Mutational analysis of a minibinder against a lipocalin-like protein

The target is a lipocalin-like domain-containing protein from Flavobacteriaceae. Its binding site is formed mainly by β-strands and their connecting loops, where many acidic side chains lie alongside aromatic and aliphatic ones.

Target sequence, possibly one domain of the protein: MKKVFILCSAMALGLFSSCSDDDSSDSPEDALIGSWQLTAEFENGEAYQLDACDLEETIIFKSGGTYEFIDYDPSQENENECVVDSDGAESGTWSMDSEGKLSITESGDDVETLEYSISGNQLTFISEDEYEGETDVYKTVYVKK

Starting binder, 63 residues: PEVVYVLSRDVYERLKARVERLRLNVRFREVRDPDSGRPVYVAIVSGFADRRRVKRIIKELRQ

Computed backbone of the complex, before any changes:
């Protein structure tokens, strides 16, 4: 008679505890949906100096698959006031593929893939490029409003 | 959509050097004003991420 050792029973119970987390019940789309305000911007780890109107910059991802981007500049009449930068403002559609890859499309434009991460109330966009042995990293950080 | 910047020559040349290294989606034009005959320096920026980045660079260079 051969004995059968079932050492994997404890690991199966561990998997059950993992299946109860809220990640599978909250899709990547749900985590992205909301209003996000710019808080920081980096070029190769060096922070840009952002003025008060830069910090008003907002991106809104809507559950219906649309997005809005609203940018601001100091008023020419009163530098202490921020006005919408109508030339920088944009809107369009967003979607995620089955792997959670984010794409956006402005009306009439090509699809653009955006590399991003969400940690708590922070949304970070990452642009990383390597050319002729040099690496360049640009990051924008938003907080949920 | 594209965003168009009219720049001073100094900012235009500095932006070109920065953009070429970074491979940003920017087209550069030097055109003549038909009324004055003087050059106008234009940067045309496309792409959601690149437009935001170039706006930041231009603001930095103008300071």
């Amino acid at each position: 008679m051969k004995k059968v050792f079932i050492l994997c029973s404890a690991m199966a119970l561990g998997l059950f505890s993992s299946c109860s987390d809220d990640d599978s019940s909250d899709s990547p789309e749900d985590a992205l949906i909301g209003s996000w305000q710019l808080t920081a911007e980096f070029e190769n780890g060096e922070a840009y100096q952002l003025d008060a109107c830069d910090l008003e910059e907002t991106i809104i991802f809507k559950s219906g698959g649309t997005y809005e981007f609203i940018d601001y500049d100091p008023s020419q009449e009163n530098e202490n006031e921020c006005v919408v930068d109508s030339d920088g403002a944009e809107s369009g559609t967003w979607s995620m593929d089955s792997e959670g890859k984010l794409s956006i499309t402005e009306s009439g434009d090509d699809v653009e893939t955006l590399e991003y991460s969400i940690s708590g109330n922070q949304l970070t966009f990452i642009s990383e490029d390597e050319y002729e042995g040099e690496t360049d990293v640009y990051k924008t950080v938003y907080v949920k409003k | 959509p594209e965003v168009v910047y009219v720049l001073s020559r100094d900012v235009y040349e500095r932006l070109k050097a920065r953009v070429e290294r970074l491979r940003l989606n920017v087209r550069f034009r030097e055109v003549r004003d038909p009324d004055s005959g003087r050059p106008v320096y234009v940067a045309i920026v496309s792409g959601f991420a690149d437009r935001r980045r170039v706006k930041r660079i231009i603001k930095e260079l103008r300071q």

Each round mutates the parent sequence, the best design so far, and is compared with it. All structures are predicted, and every judgment of binding is computed from their interfaces rather than measured.

Round 1 tests F48K in the binder's second helix, where Phe48 rests against target Ile59, Phe69, Glu90, Ile104 and Leu114 and makes a backbone hydrogen bond to Glu112. The ranking is about the same, and the parent sequence stays. Lys48 only grazes target Glu106, and binder Arg51 loses both its salt bridges. The contacts do not explain why these losses cost so little.

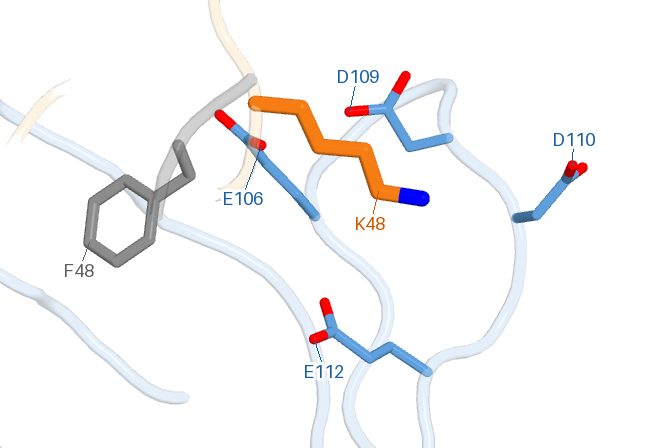
F48K, with the old binder overlaid on the new pose, the old side chain gray, the new one orange and target Glu106, Asp109, Asp110 and Glu112 blue. Only one of the repeated predictions is pictured each time, with dashes for its possible hydrogen bonds; some don't hold up in repeat predictions, and the text doesn't count them.

Round 2 makes K59N, replacing a second-helix lysine that forms salt bridges with target Asp51 and Asp54. Predicted binding is weaker, and the mutation is dropped. Asn59 finds no stable partner, probably because a short, neutral amide cannot pair with these carboxylates as lysine does.

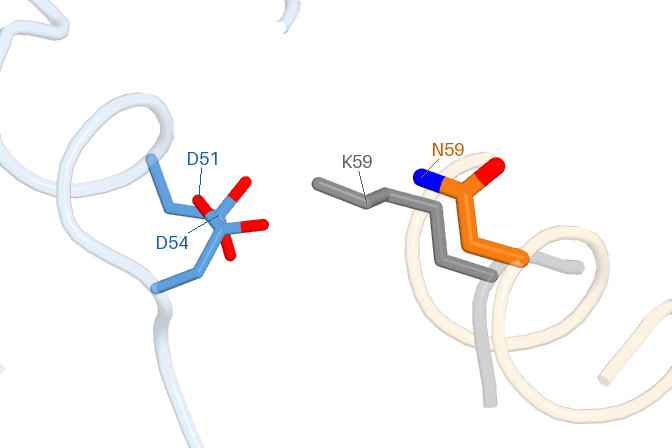
K59N beside target Asp51 and Asp54.

In round 3, P1S changes the binder's N-terminal proline, which lies against target Glu106 and Asp109. The variant ranks higher and becomes the parent sequence. Ser1 hydrogen-bonds to both residues through its backbone, suggesting that removing the proline ring frees the terminus to engage them. Binder Arg53 also switches from target Asp136 to Asp129.

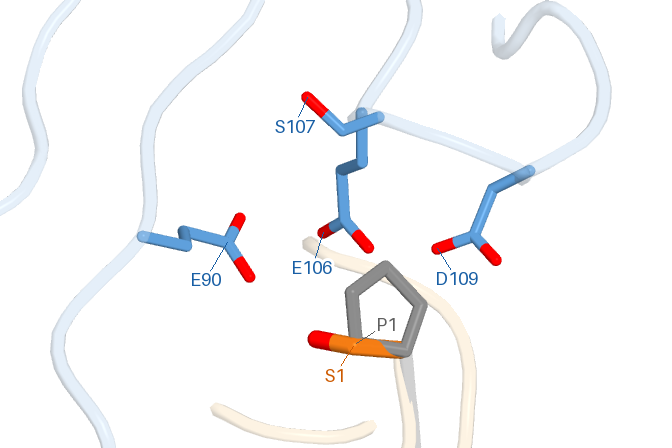
P1S with target Glu90, Glu106, Ser107 and Asp109.

Round 4, S1G+E60A, alters that serine and a second-helix glutamate touching target Tyr48. Predicted binding is essentially unchanged, so neither mutation is kept. Gly1 preserves the backbone hydrogen bonds, which need no side chain, while Ala60 gives up an apparently dispensable contact.

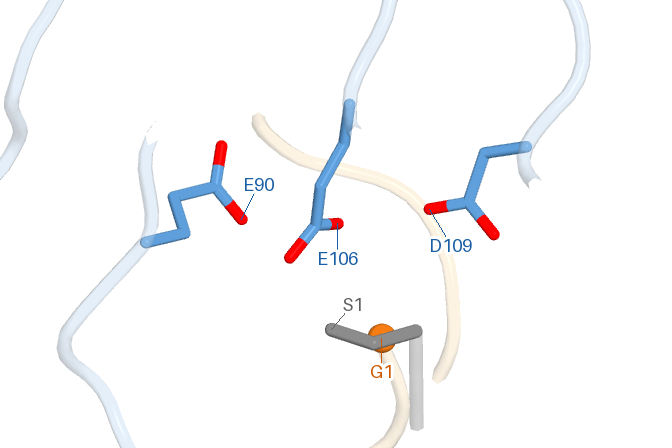
S1G with target Glu90, Glu106 and Asp109.

Round 5 introduces R52L in the second helix. Binder Arg52 forms a salt bridge with target Glu57, contacts Phe69, and hydrogen-bonds to Thr140 and Tyr142. The mutation is predicted to weaken binding greatly and is discarded. Leu52 retains only the Phe69 contact, so it likely leaves the neighbouring polar groups without a partner.

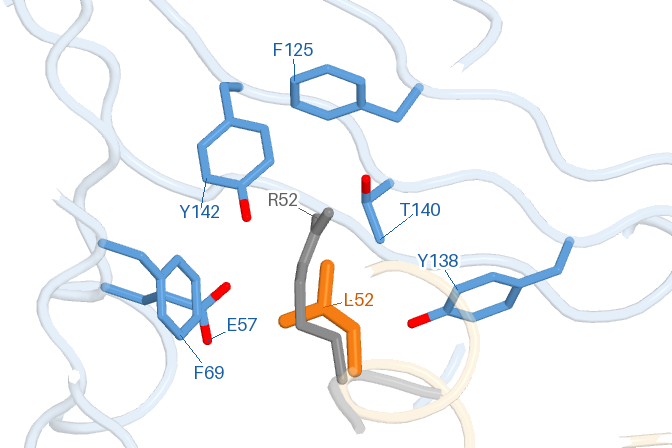
R52L among target Glu57, Phe69, Thr140 and Tyr142.

Round 6 applies R53F+K55H to the same helix. Binder Arg53 pairs with target Glu43 and Asp129 and leans on Tyr138, while binder Lys55 pairs with target Asp71, Asp73 and Asp85. The variant ranks far lower and is set aside. It cannot be placed reliably on the target. Losing two positive charges against an acidic surface is a plausible cause, but the two effects cannot be separated.

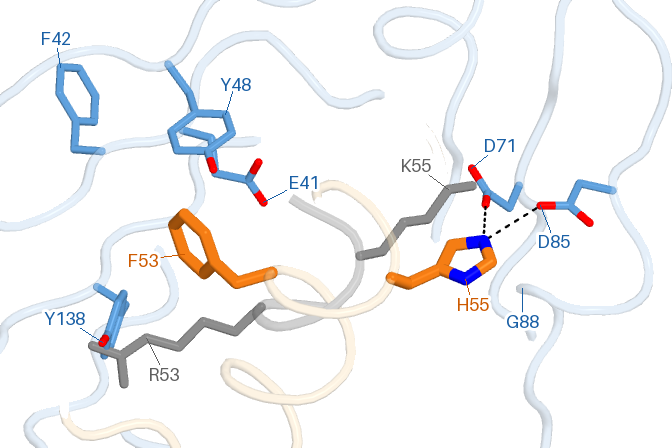
R53F+K55H with target residues including Glu41, Asp71, Asp85 and Tyr138.

In round 7, R51K replaces a second-helix arginine that bridges target Glu90 and Glu106. This design is predicted to bind more tightly and is carried forward. Lys51 makes the same two salt bridges, so the contacts leave the gain unexplained, although the smaller charged group may fit better between the glutamates.

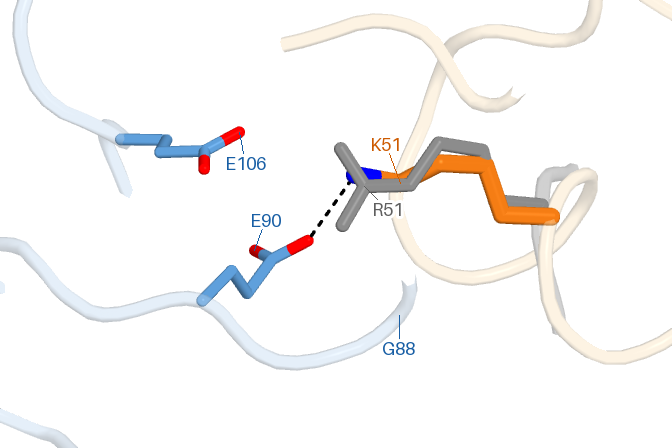
R51K with target Gly88, Glu90 and Glu106.

Round 8 tests A49V+R52Q, also in the second helix. Binder Ala49 makes a backbone hydrogen bond to target Glu112, and in the current parent sequence Arg52 touches only target Phe69. The pair is predicted to improve binding, and both mutations are kept. Val49 retains the backbone bond and reaches target Tyr138, while Gln52 stays against Phe69 and hydrogen-bonds to target Tyr142. Binder Lys55 trades target Asp85 for Glu57 and the Tyr72 backbone. Added packing and a polar bond that leucine could not offer may both help, but neither mutation can be credited alone.

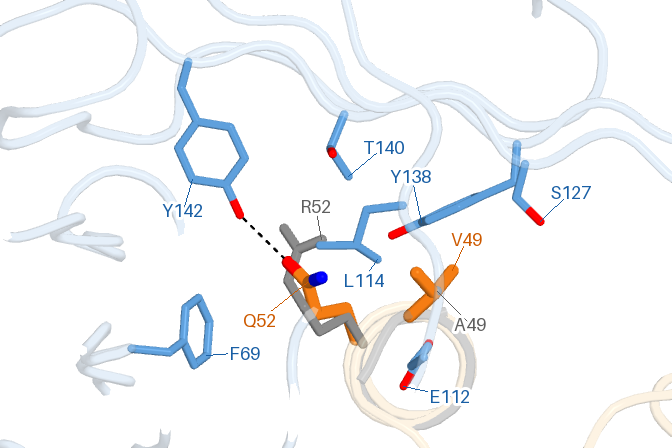
A49V+R52Q with target Phe69, Glu112, Tyr138 and Tyr142.

Round 9 makes R56L+K59Y further along the helix. Binder Arg56 lies against target Tyr48 and Leu50 and forms salt bridges with Glu41, Asp54 and Glu57; binder Lys59 pairs with target Asp51 and Asp54. Predicted binding is much weaker, and the parent sequence stands. No dependable bound arrangement emerges, probably because two uncharged residues cannot satisfy this cluster of acids. Each mutation's share is unknown.

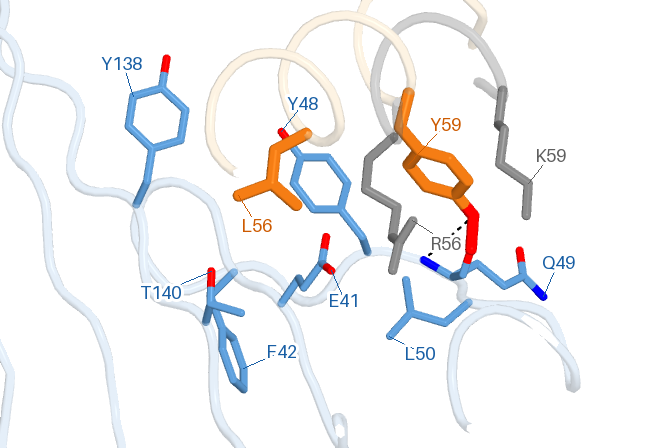
R56L+K59Y with target residues including Glu41, Tyr48 and Leu50.

Round 10 moves to the first helix with L22N, where the leucine touches target Asp136. The rank hardly moves, and leucine stays. Asn22 hydrogen-bonds to the same aspartate, but binder Arg23 loses target Asp129 and Tyr131 as its neighbours gain contacts, so the changes may cancel.

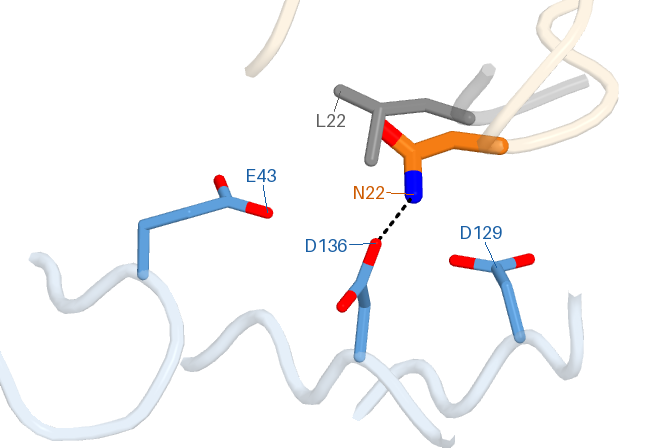
L22N with target Glu43, Asp129 and Asp136.

In round 11, L22K puts a positive charge in place of that leucine beside target Asp136. Predicted binding is again similar, and the mutation is not retained. Lys22 forms salt bridges with target Glu43 and Asp136, which may only repay the cost of stripping water from the charges.

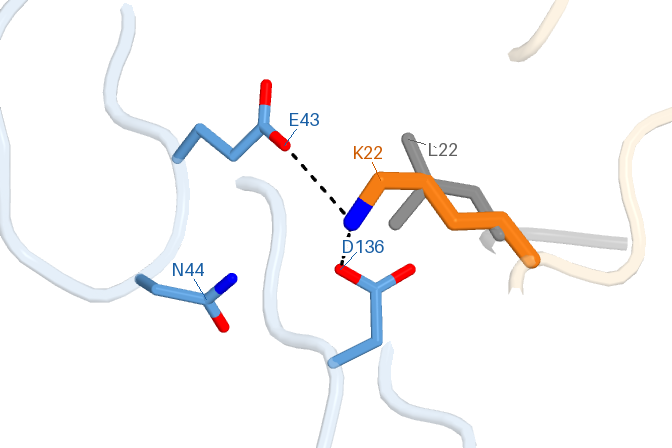
L22K with target Glu43, Asn44 and Asp136.

Round 12 tests R21H at a first-helix arginine paired with target Glu134. The variant ranks level with the parent sequence, which remains. His21 contacts target Tyr131 and hydrogen-bonds to Asp136, apparently an even exchange for the salt bridge.

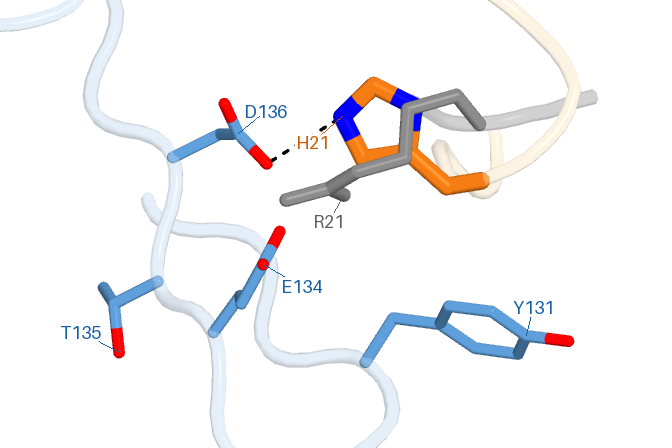
R21H with target Tyr131, Glu134, Thr135 and Asp136.

Round 13 introduces R23K+K51R. Arg23, in a binder loop, pairs with target Asp129 and rests on Tyr131, while binder Lys51 bridges target Glu90 and Glu106. The combination is predicted to impair binding and is dropped. Lys23 merely brushes target Glu130, whereas Arg51 keeps both salt bridges and adds hydrogen bonds to the target backbone at Asp87 and Gly88. The lost loop contacts may be responsible, though round 7 suggests that restoring Arg51 could also contribute.

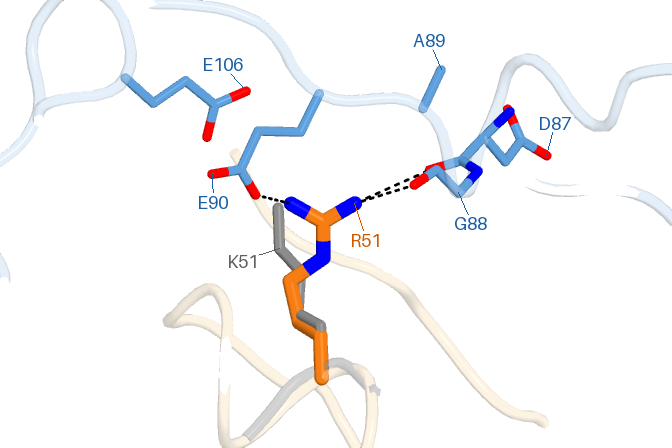
K51R with target Asp87, Gly88, Glu90 and Glu106.

In round 14, R21K replaces the binder arginine that pairs with target Glu134. There is no appreciable change in predicted binding, and arginine is retained. Lys21 makes only glancing contact with the glutamate, implying that this salt bridge contributes little.

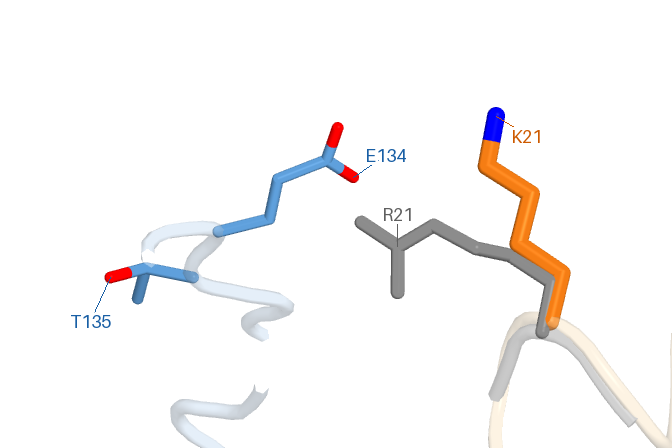
R21K beside target Glu134 and Thr135.

Round 15 makes S1G alone. Binder Ser1 now bonds to target Glu106 through its side chain, in addition to its backbone bonds to Glu106 and Asp109. The two designs rank alike, so serine stays. Gly1 keeps just the backbone bonds, suggesting that the hydroxyl is optional.

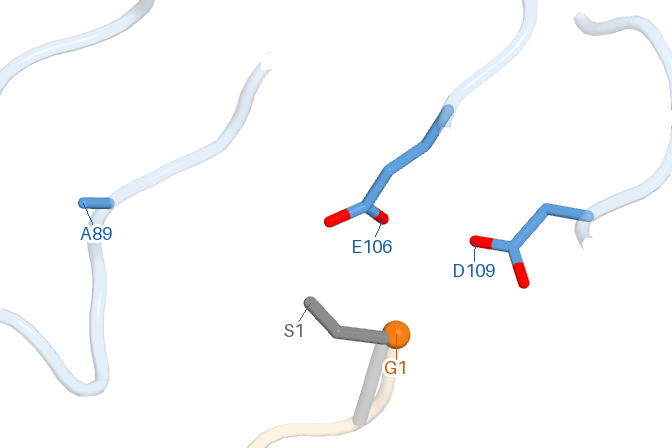
S1G with target Ala89, Glu106 and Asp109.

Round 16, S1T, adds a methyl group to the same serine, bonded to target Glu106 and Asp109. Predicted binding is comparable, and the parent sequence is kept. Thr1 preserves the hydrogen bonds and also presses against Glu106, consistent with the backbone mattering more than the side chain here.

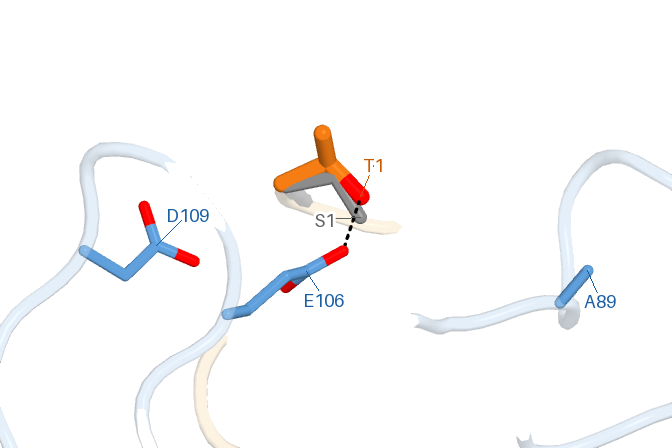
S1T with target Ala89, Glu106 and Asp109.

The best design overall comes from round 8 and carries P1S+A49V+R51K+R52Q. It ranks far higher than the starting binder, and its interface is predicted with confidence.

Final sequence: SEVVYVLSRDVYERLKARVERLRLNVRFREVRDPDSGRPVYVAIVSGFVDKQRVKRIIKELRQ

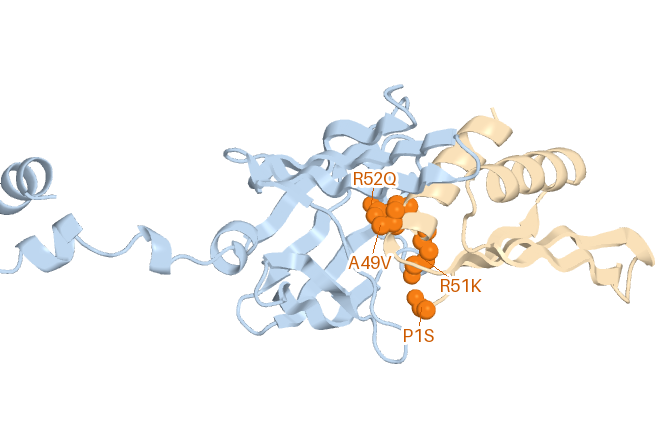
The final complex, with the target pale blue, the binder pale orange and side chains that differ from the start as orange spheres.

The predictions favor a binder whose second helix presents positive charges to the target's acids: Lys51 to Glu90 and Glu106, Arg53 to Glu43 and Asp136, Lys55 to Glu57, Asp71 and Asp73, Arg56 to Glu41, Asp54 and Glu57, and Lys59 to Asp51 and Asp54. They also favor valine at binder position 49, against target Tyr138, together with glutamine at 52, hydrogen-bonded to target Tyr142. At position 1, serine, glycine or threonine each lets the backbone form hydrogen bonds, and arginine is the safer choice at 23.

Binder positions 21 and 22 tolerate the substitutions tried, with no predicted gain from extra contacts. Binder Phe48 covers a hydrophobic patch, yet lysine ranks similarly in the starting design. The changes to avoid are proline at 1, leucine at 52, and loss of positive charge at 59 or jointly at 53 and 55 or at 56 and 59.